# Mutating a minibinder against FabZ

The target is the 3-hydroxyacyl-[acyl-carrier-protein] dehydratase FabZ from Planctomycetota.

Target sequence: MKSLTQEQIKEQIPHRDPFLWLDEVVEMNETSIHAKKLITDDLDVFRGHYPNFPILPGVLQCEAAFQAGAVLIAQILETGTGEVPVVTRLNNVQFRKMVRPGDTLDIEVELTEQLSNAFFLKGKVSVSGKVTVRLEFACSAANPSA

Starting minibinder: GAKELINALPEEDRDYLREVYEASKDHPGALFYAAMEYVYLNIGSNFDRLYRESGMSRGTFESNVEELISLFENDLQEEVAELFEEVFEEER

In silico complex, binder last:
Amino acid sequence: MKSLTQEQIKEQIPHRDPFLWLDEVVEMNETSIHAKKLITDDLDVFRGHYPNFPILPGVLQCEAAFQAGAVLIAQILETGTGEVPVVTRLNNVQFRKMVRPGDTLDIEVELTEQLSNAFFLKGKVSVSGKVTVRLEFACSAANPSA
Amino acid sequence: GAKELINALPEEDRDYLREVYEASKDHPGALFYAAMEYVYLNIGSNFDRLYRESGMSRGTFESNVEELISLFENDLQEEVAELFEEVFEEER
């Protein structure tokens, strides 16, 4: 099991502020990852969603899961190839609870199957032990320069 | 219609939509977009499960979903707010 700081996450995936949705990886192995993101009231998204009424959109919780999945897949891809995972399919999305400023996301993603360059994952996002989103998604490794 | 669809959703789905309503009922635009996000993502990615659990014929379920979607496609924010009020204020 290993952990990553945010700077180490940035070495694995290309996402940057204001669209980096992971603060740290608490632990991960070859098939699973547990990451965290503190939802602060100064996030850019809350200027538009919604002024004076901040709620984190469900799609950004999904994005956090996608980024955690990308970190996990990066451990599998060969270093130096330039390949990055791209989400190709989203299934079984279940919104369960709204997320507000002050909440810390616990983002848990598991690789369930790999077929060649296609990766299949399950994700769960929680706040204080209560599930906020469940989802399944697929990624393909792609070289952004190709 | 759309009300019948929402009443037939599983308890966990109705619980989420109730939270959306309670948090957003004074902000019709916020309610509209949060509901639309649920319909497109949750219903759209769980259609067969929700159909099976609804107790409706396939045709009835599809028609009710299309009526709900039409509210969003036609930007009918007041109608969505009235729908949610009808569904969730009766529980209070």

Every structure and binding outcome here is predicted, not measured.

## H27N

His27, in a binder loop, rests against the target's Phe53 and is mutated to asparagine. The predicted verdict on H27N: detrimental.

The variant has no reliable placement on the target. The smaller amide probably cannot replace the ring-to-ring contact with Phe53. The starting design remains the template, the best design so far and the base for each new variant.

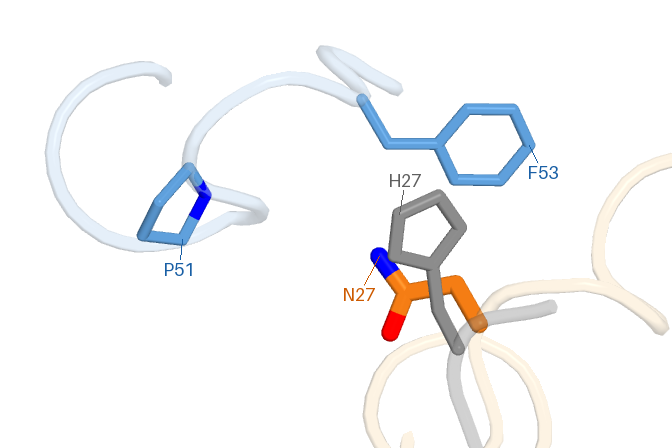
H27N near target Pro51 and Phe53, with the old side chain in gray, the new one in orange and target residues in blue. These views use one predicted model apiece and draw its polar contacts as dashes; the text follows the consensus of the predictions, so the two can differ.

## N42I

Asn42, on binder helix 3, lies against target Gln94 and Phe95 and hydrogen-bonds to the Phe95 backbone. Relative to the template, N42I makes the predicted interaction weaker.

No trustworthy bound structure emerges. Isoleucine is similar in size, but its side chain cannot hydrogen-bond, so it may leave a target backbone group without a partner. Asn42 stays.

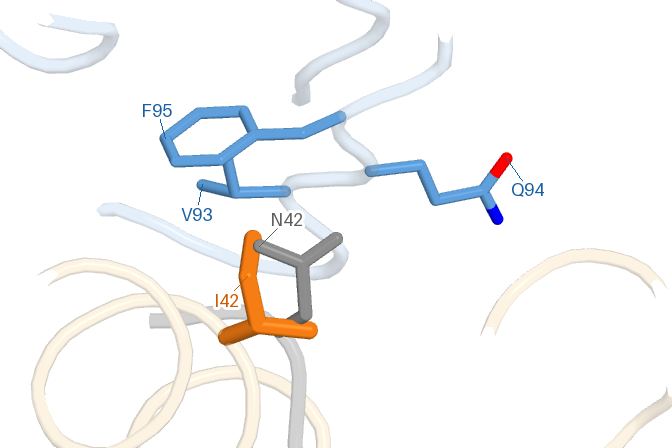
N42I beside target Val93, Gln94 and Phe95.

## E19I and R49Q

Glu19, on binder helix 2, forms salt bridges with target Lys97 and Arg100, touches Met98 and hydrogen-bonds to its backbone. Binder Arg49, on helix 3, sits near another positive charge, the target's Arg96. My read on the prediction for E19I with R49Q: probably a large loss in affinity.

The binding mode becomes uncertain. Removing the Glu19 carboxylate plausibly costs more than easing the repulsion at position 49 could repay, though the two effects are not separated. Neither mutation is kept.

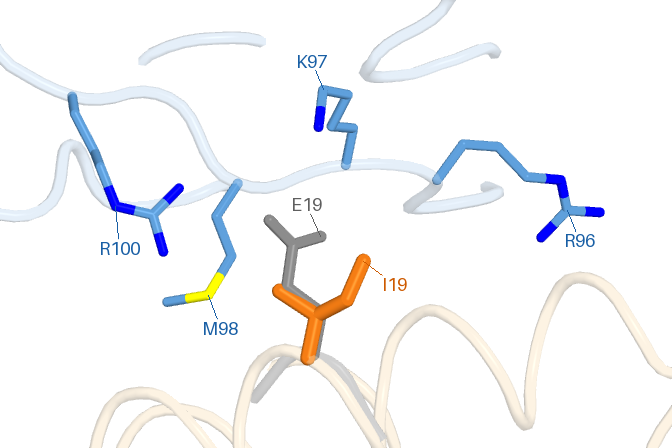
E19I, with the variant laid onto the template's pose, near target Arg96, Lys97, Met98 and Arg100.

## S24F and E37Y

Ser24, on binder helix 2, touches target Phe53. Glu37, on helix 3, hydrogen-bonds to the backbone of target Gly58 and Val59 and fits against both, as well as Phe95. The computed verdict on the S24F and E37Y variant: strongly detrimental.

The model cannot settle on a complex. Either new ring could crowd the interface, and tyrosine is unlikely to reproduce the glutamate's hydrogen bonds. Both mutations are dropped, with neither singled out as the cause.

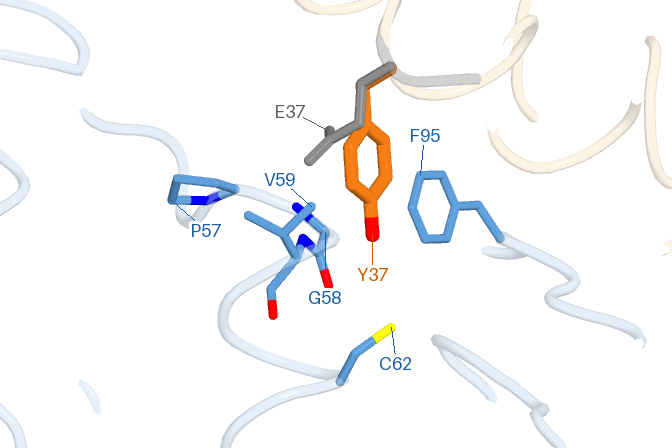
E37Y, with the variant superimposed on the template's pose, among target Pro57, Gly58, Val59, Cys62 and Phe95.

## A23V and S45T

Ala23, on binder helix 2, contacts target Phe53 and Met98. Ser45, on helix 3, touches target Asn91, shares a backbone-to-backbone hydrogen bond with Asn92, and also bonds to the backbone of Asn92 and Val93. Compared with the template, A23V and S45T together make the modelled interaction stronger.

Val23 keeps the same partners, although binder Ser24 loses contact with Phe53. Thr45 preserves the serine's interactions and adds packing against target Val93. A little extra nonpolar bulk with the hydroxyl intact may improve the fit, but the gain belongs to the pair. This variant becomes the template.

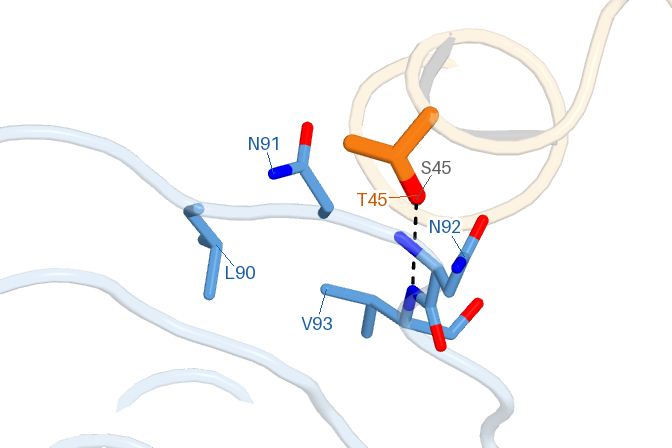
S45T alongside target Leu90, Asn91, Asn92 and Val93.

## T45A

The binder's new Thr45 touches target Asn91 and Val93 and hydrogen-bonds to the backbone of Asn92 and Val93. I read the T45A prediction as a probable steep drop in affinity.

There is no dependable docked arrangement. Alanine could still make the backbone-to-backbone bond, which suggests that the lost hydroxyl and side-chain packing matter. The template keeps Thr45.

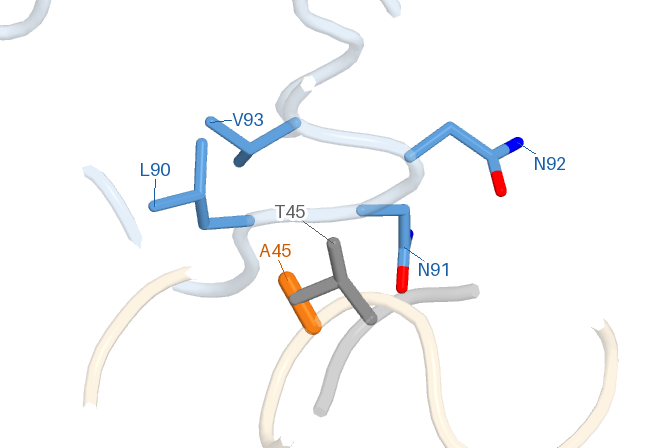
T45A with target Leu90, Asn91, Asn92 and Val93.

## Y16D

Tyr16, on binder helix 2, lies across target Phe95, Arg96 and Lys97. For the Y16D variant, the predicted verdict is highly detrimental.

Its position on FabZ is unresolved. Although aspartate complements the nearby positive charges, this patch seems to need a broad ring against Phe95 and the aliphatic stems of the basic residues. Tyr16 is retained.

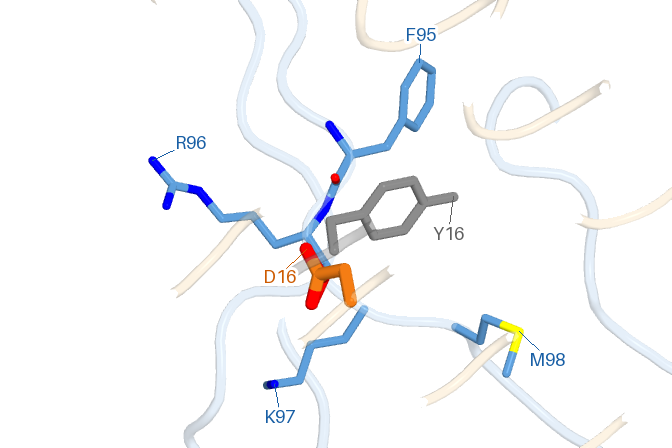
Y16D next to target Phe95, Arg96, Lys97 and Met98.

## L41V

Leu41, on binder helix 3, makes hydrophobic contact with target Val93 and Phe95. Relative to the template, L41V leaves the computed interaction neither appreciably stronger nor weaker.

Val41 reaches both partners, while binder Thr45 loses a hydrogen bond to the target's Asn92 backbone. The site apparently tolerates a shorter aliphatic side chain. With no gain, Leu41 stays.

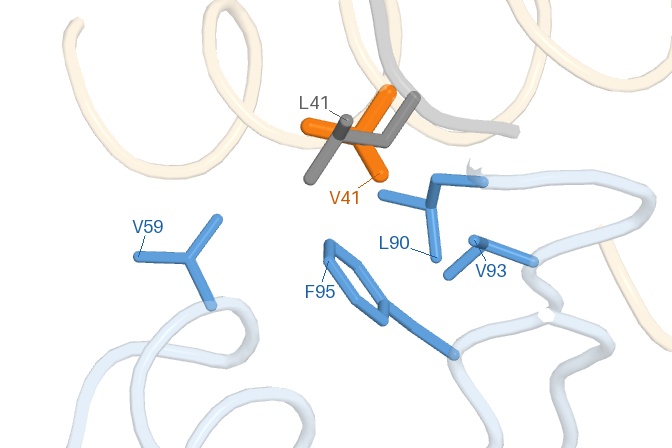
L41V among target Val59, Leu90, Val93 and Phe95.

## N42Y

Tyrosine replaces binder Asn42, which contacts target Gln94 and Phe95 and bonds to the latter's backbone. My read on N42Y: probably a major loss in predicted affinity.

No convincing complex forms in the model. Tyrosine can hydrogen-bond, but its hydroxyl sits beyond a rigid ring, likely too far out to stand in for the short amide. The template is unchanged.

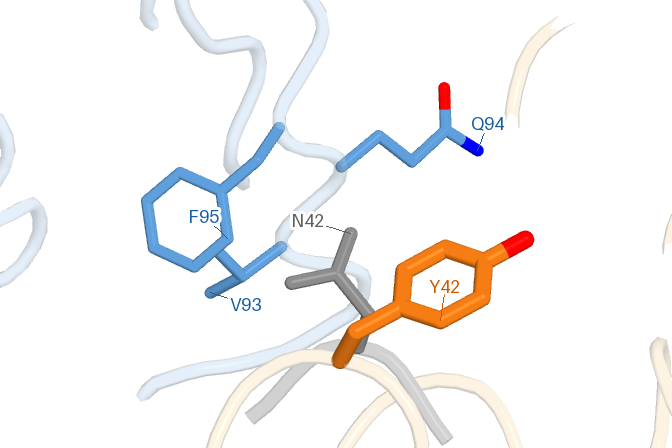
N42Y beside target Val93, Gln94 and Phe95.

## T45N

Asparagine replaces binder Thr45, which nestles against the target loop from Asn91 to Val93 and bonds to its backbone. The modelled verdict on T45N: severely detrimental.

The placement is too uncertain to assign contacts. Since serine and threonine are accommodated while alanine and asparagine are not, the site probably needs a hydroxyl close to the binder's main chain. Thr45 remains.

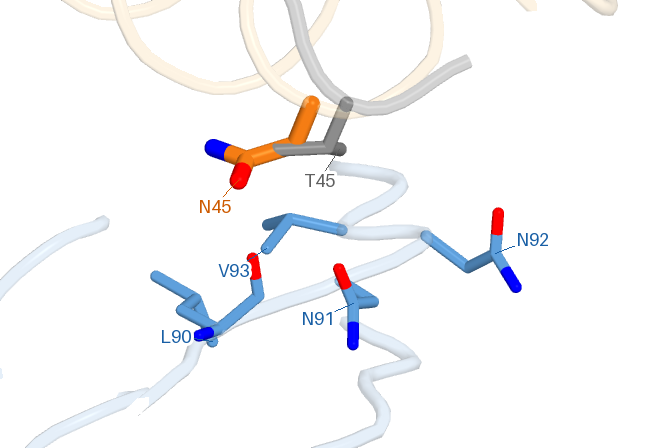
T45N near target Leu90, Asn91, Asn92 and Val93.

## N42R

Binder Asn42, with its Gln94 contact and its hydrogen bond to the target's Phe95 backbone, now becomes arginine. Against the template, N42R makes the predicted interaction far weaker.

The variant finds no well-defined seat. Arginine offers hydrogen-bond donors, but on a long, charged side chain. Taken with isoleucine and tyrosine, this points to a need for both compact size and suitable bonding geometry. The mutation is discarded.

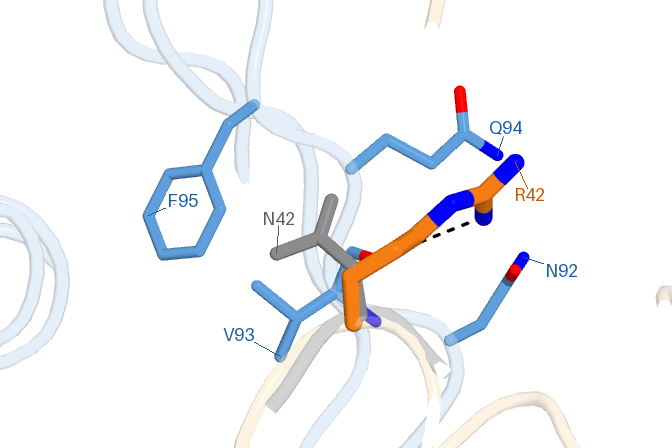
N42R with target Asn92, Val93, Gln94 and Phe95.

## G29P

Gly29, near the start of binder helix 3, only grazes target Tyr50. Here is my read on G29P: probably a gain in computed affinity.

Pro29 also just brushes Tyr50. Nearby, binder His27 gains contact with Tyr50, and binder Val23 loses contact with target Phe53. The proline's own contacts do not explain the gain; it may stiffen the start of the helix and reposition the preceding loop. G29P joins the template.

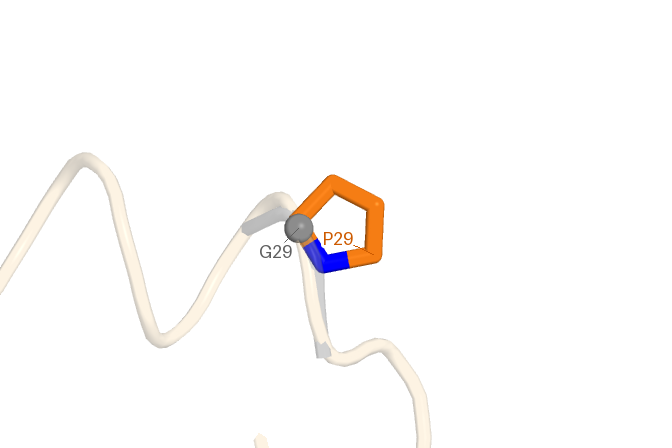
G29P, with no target residue close enough to be drawn.

## E37D

Binder Glu37 touches target Gly58, Val59 and Phe95 and hydrogen-bonds to the backbone of the first two. The predicted verdict on the E37D variant: strongly detrimental.

Asp37 hardly reaches these residues and the hydrogen bonds disappear. Binder Thr45 also loses its packing against target Val93. The charge is unchanged, so the likely problem is reach: one methylene fewer leaves the carboxylate short of the backbone. Glu37 stays.

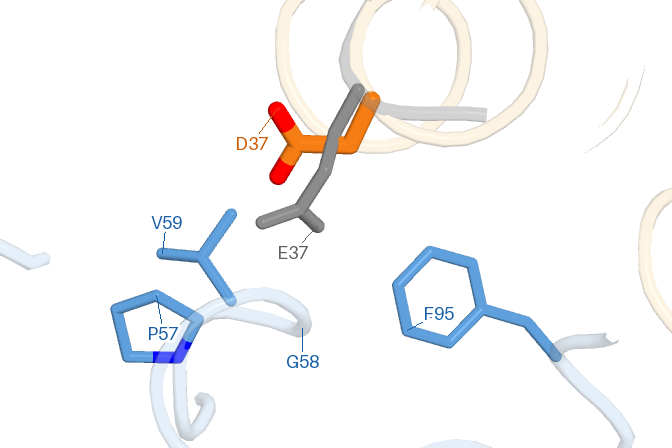
E37D facing target Pro57, Gly58, Val59 and Phe95.

## E12D and E37D

Glu12, on binder helix 2, leans on target Arg96 and forms a salt bridge with it. It is shortened along with Glu37, the binder's link to the backbone of target Gly58 and Val59. Relative to the template, the pair makes the modelled interaction much weaker.

Asp12 keeps both interactions with Arg96, but binder Asp13 loses its salt bridge to that residue. Asp37 again falls short, and Thr45 again loses its Val93 packing. E37D alone is enough for a large loss, so the effect of E12D is unclear. Neither is carried forward.

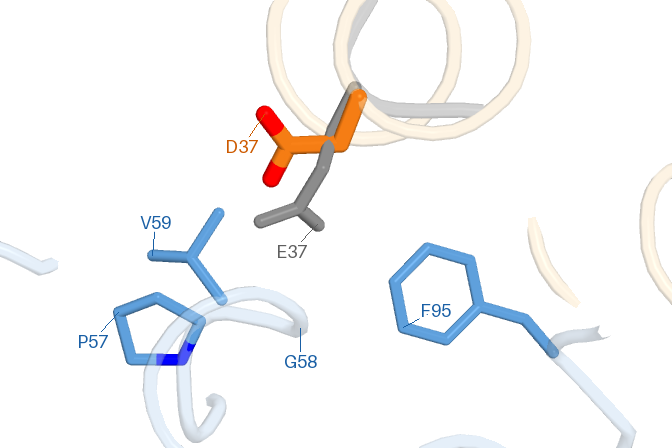
E37D in the double variant, near target Pro57, Gly58, Val59 and Phe95.

## N46Y

Asn46, on binder helix 3, touches target Asn92 and hydrogen-bonds to the Val93 backbone. My reading of the N46Y prediction: probably a large loss in affinity.

No credible bound arrangement results. As at position 42, a bulky ring likely disrupts a close approach between a small amide and the target's main chain. Asn46 is kept.

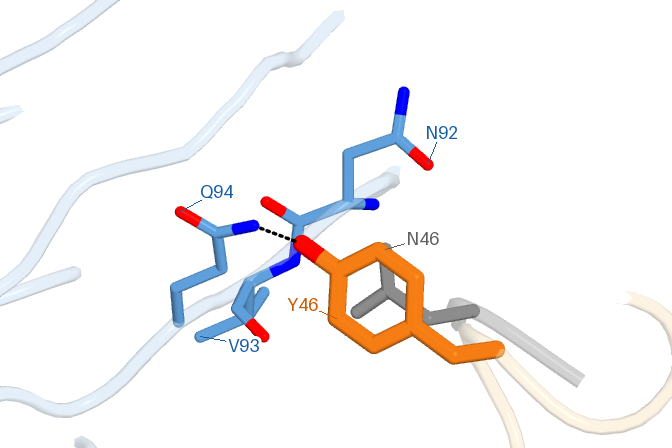
N46Y beside target Asn92, Val93 and Gln94.

## A34F

Ala34, on binder helix 3, has no consistent contact with the target and is mutated to phenylalanine. The computed verdict on A34F: strongly beneficial.

Phe34 settles against target His49, Ile55, Pro57 and Met98, and neighbouring binder Tyr33 gains contacts with His49 and Pro57. The ring appears to fill a largely nonpolar hollow that alanine cannot reach, while the existing bonds to the target backbone persist. A34F is adopted.

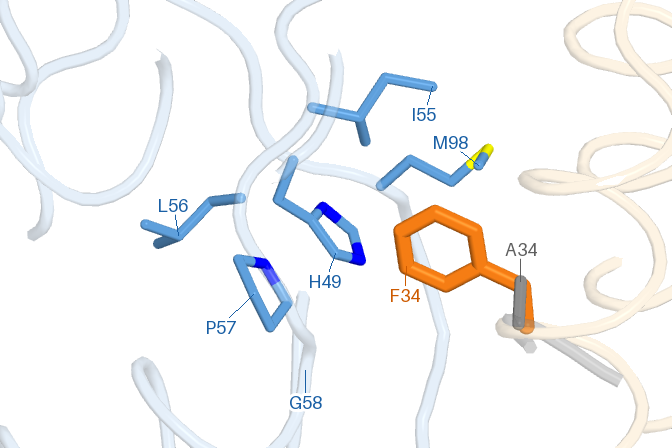
A34F among target His49, Ile55, Leu56, Pro57, Gly58 and Met98.

## A23V, G29P, A34F and S45T together

The best design overall carries these four mutations. It is predicted to bind far better than the starting design, with a confidently modelled interface.

Final sequence: GAKELINALPEEDRDYLREVYEVSKDHPPALFYFAMEYVYLNIGTNFDRLYRESGMSRGTFESNVEELISLFENDLQEEVAELFEEVFEEER

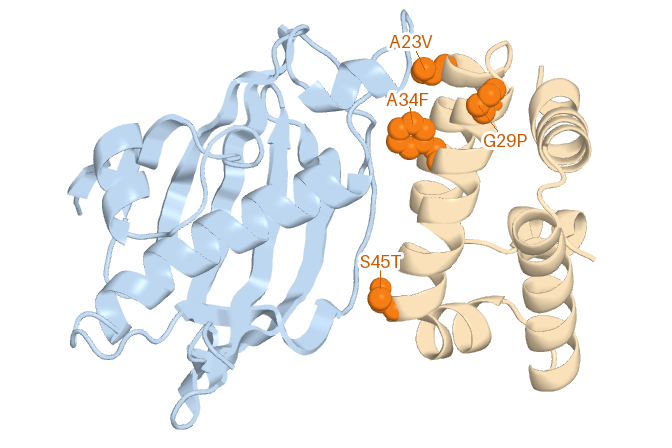
The whole final complex, with the target in pale blue, the binder in pale orange and side chains that differ from the start as orange spheres.

The predictions favor a binder whose helix 3 meets the FabZ backbone with polar side chains of closely matched length. That means glutamate at 37 for target Gly58 and Val59, asparagine at 42 for Phe95, threonine or serine at 45 for Asn92 and Val93, and asparagine at 46 for Val93.

Around these bonds, they favor aromatic and nonpolar packing. Binder Phe34 brings the largest predicted gain, Tyr16 covers the target from Phe95 to Lys97, and His27 meets target Tyr50 and Phe53. Leucine and valine serve about equally at binder position 41. Pro29 seems to help indirectly, while Val23 is supported only in combination with Thr45.

On helix 2, the favored design keeps Glu12 and Asp13 paired with target Arg96. Binder Glu19 still bonds to the target's Met98 backbone, although its initial salt bridges are absent from the final model.

The predictions argue against shortening Glu37, removing the hydroxyl at 45, trading the rings at 16 or 27 for small polar groups, and replacing Asn42 or Asn46 with bulkier side chains. An added ring is favored where it appears to fill unused space, and disfavored where it displaces a hydrogen bond to the target's backbone.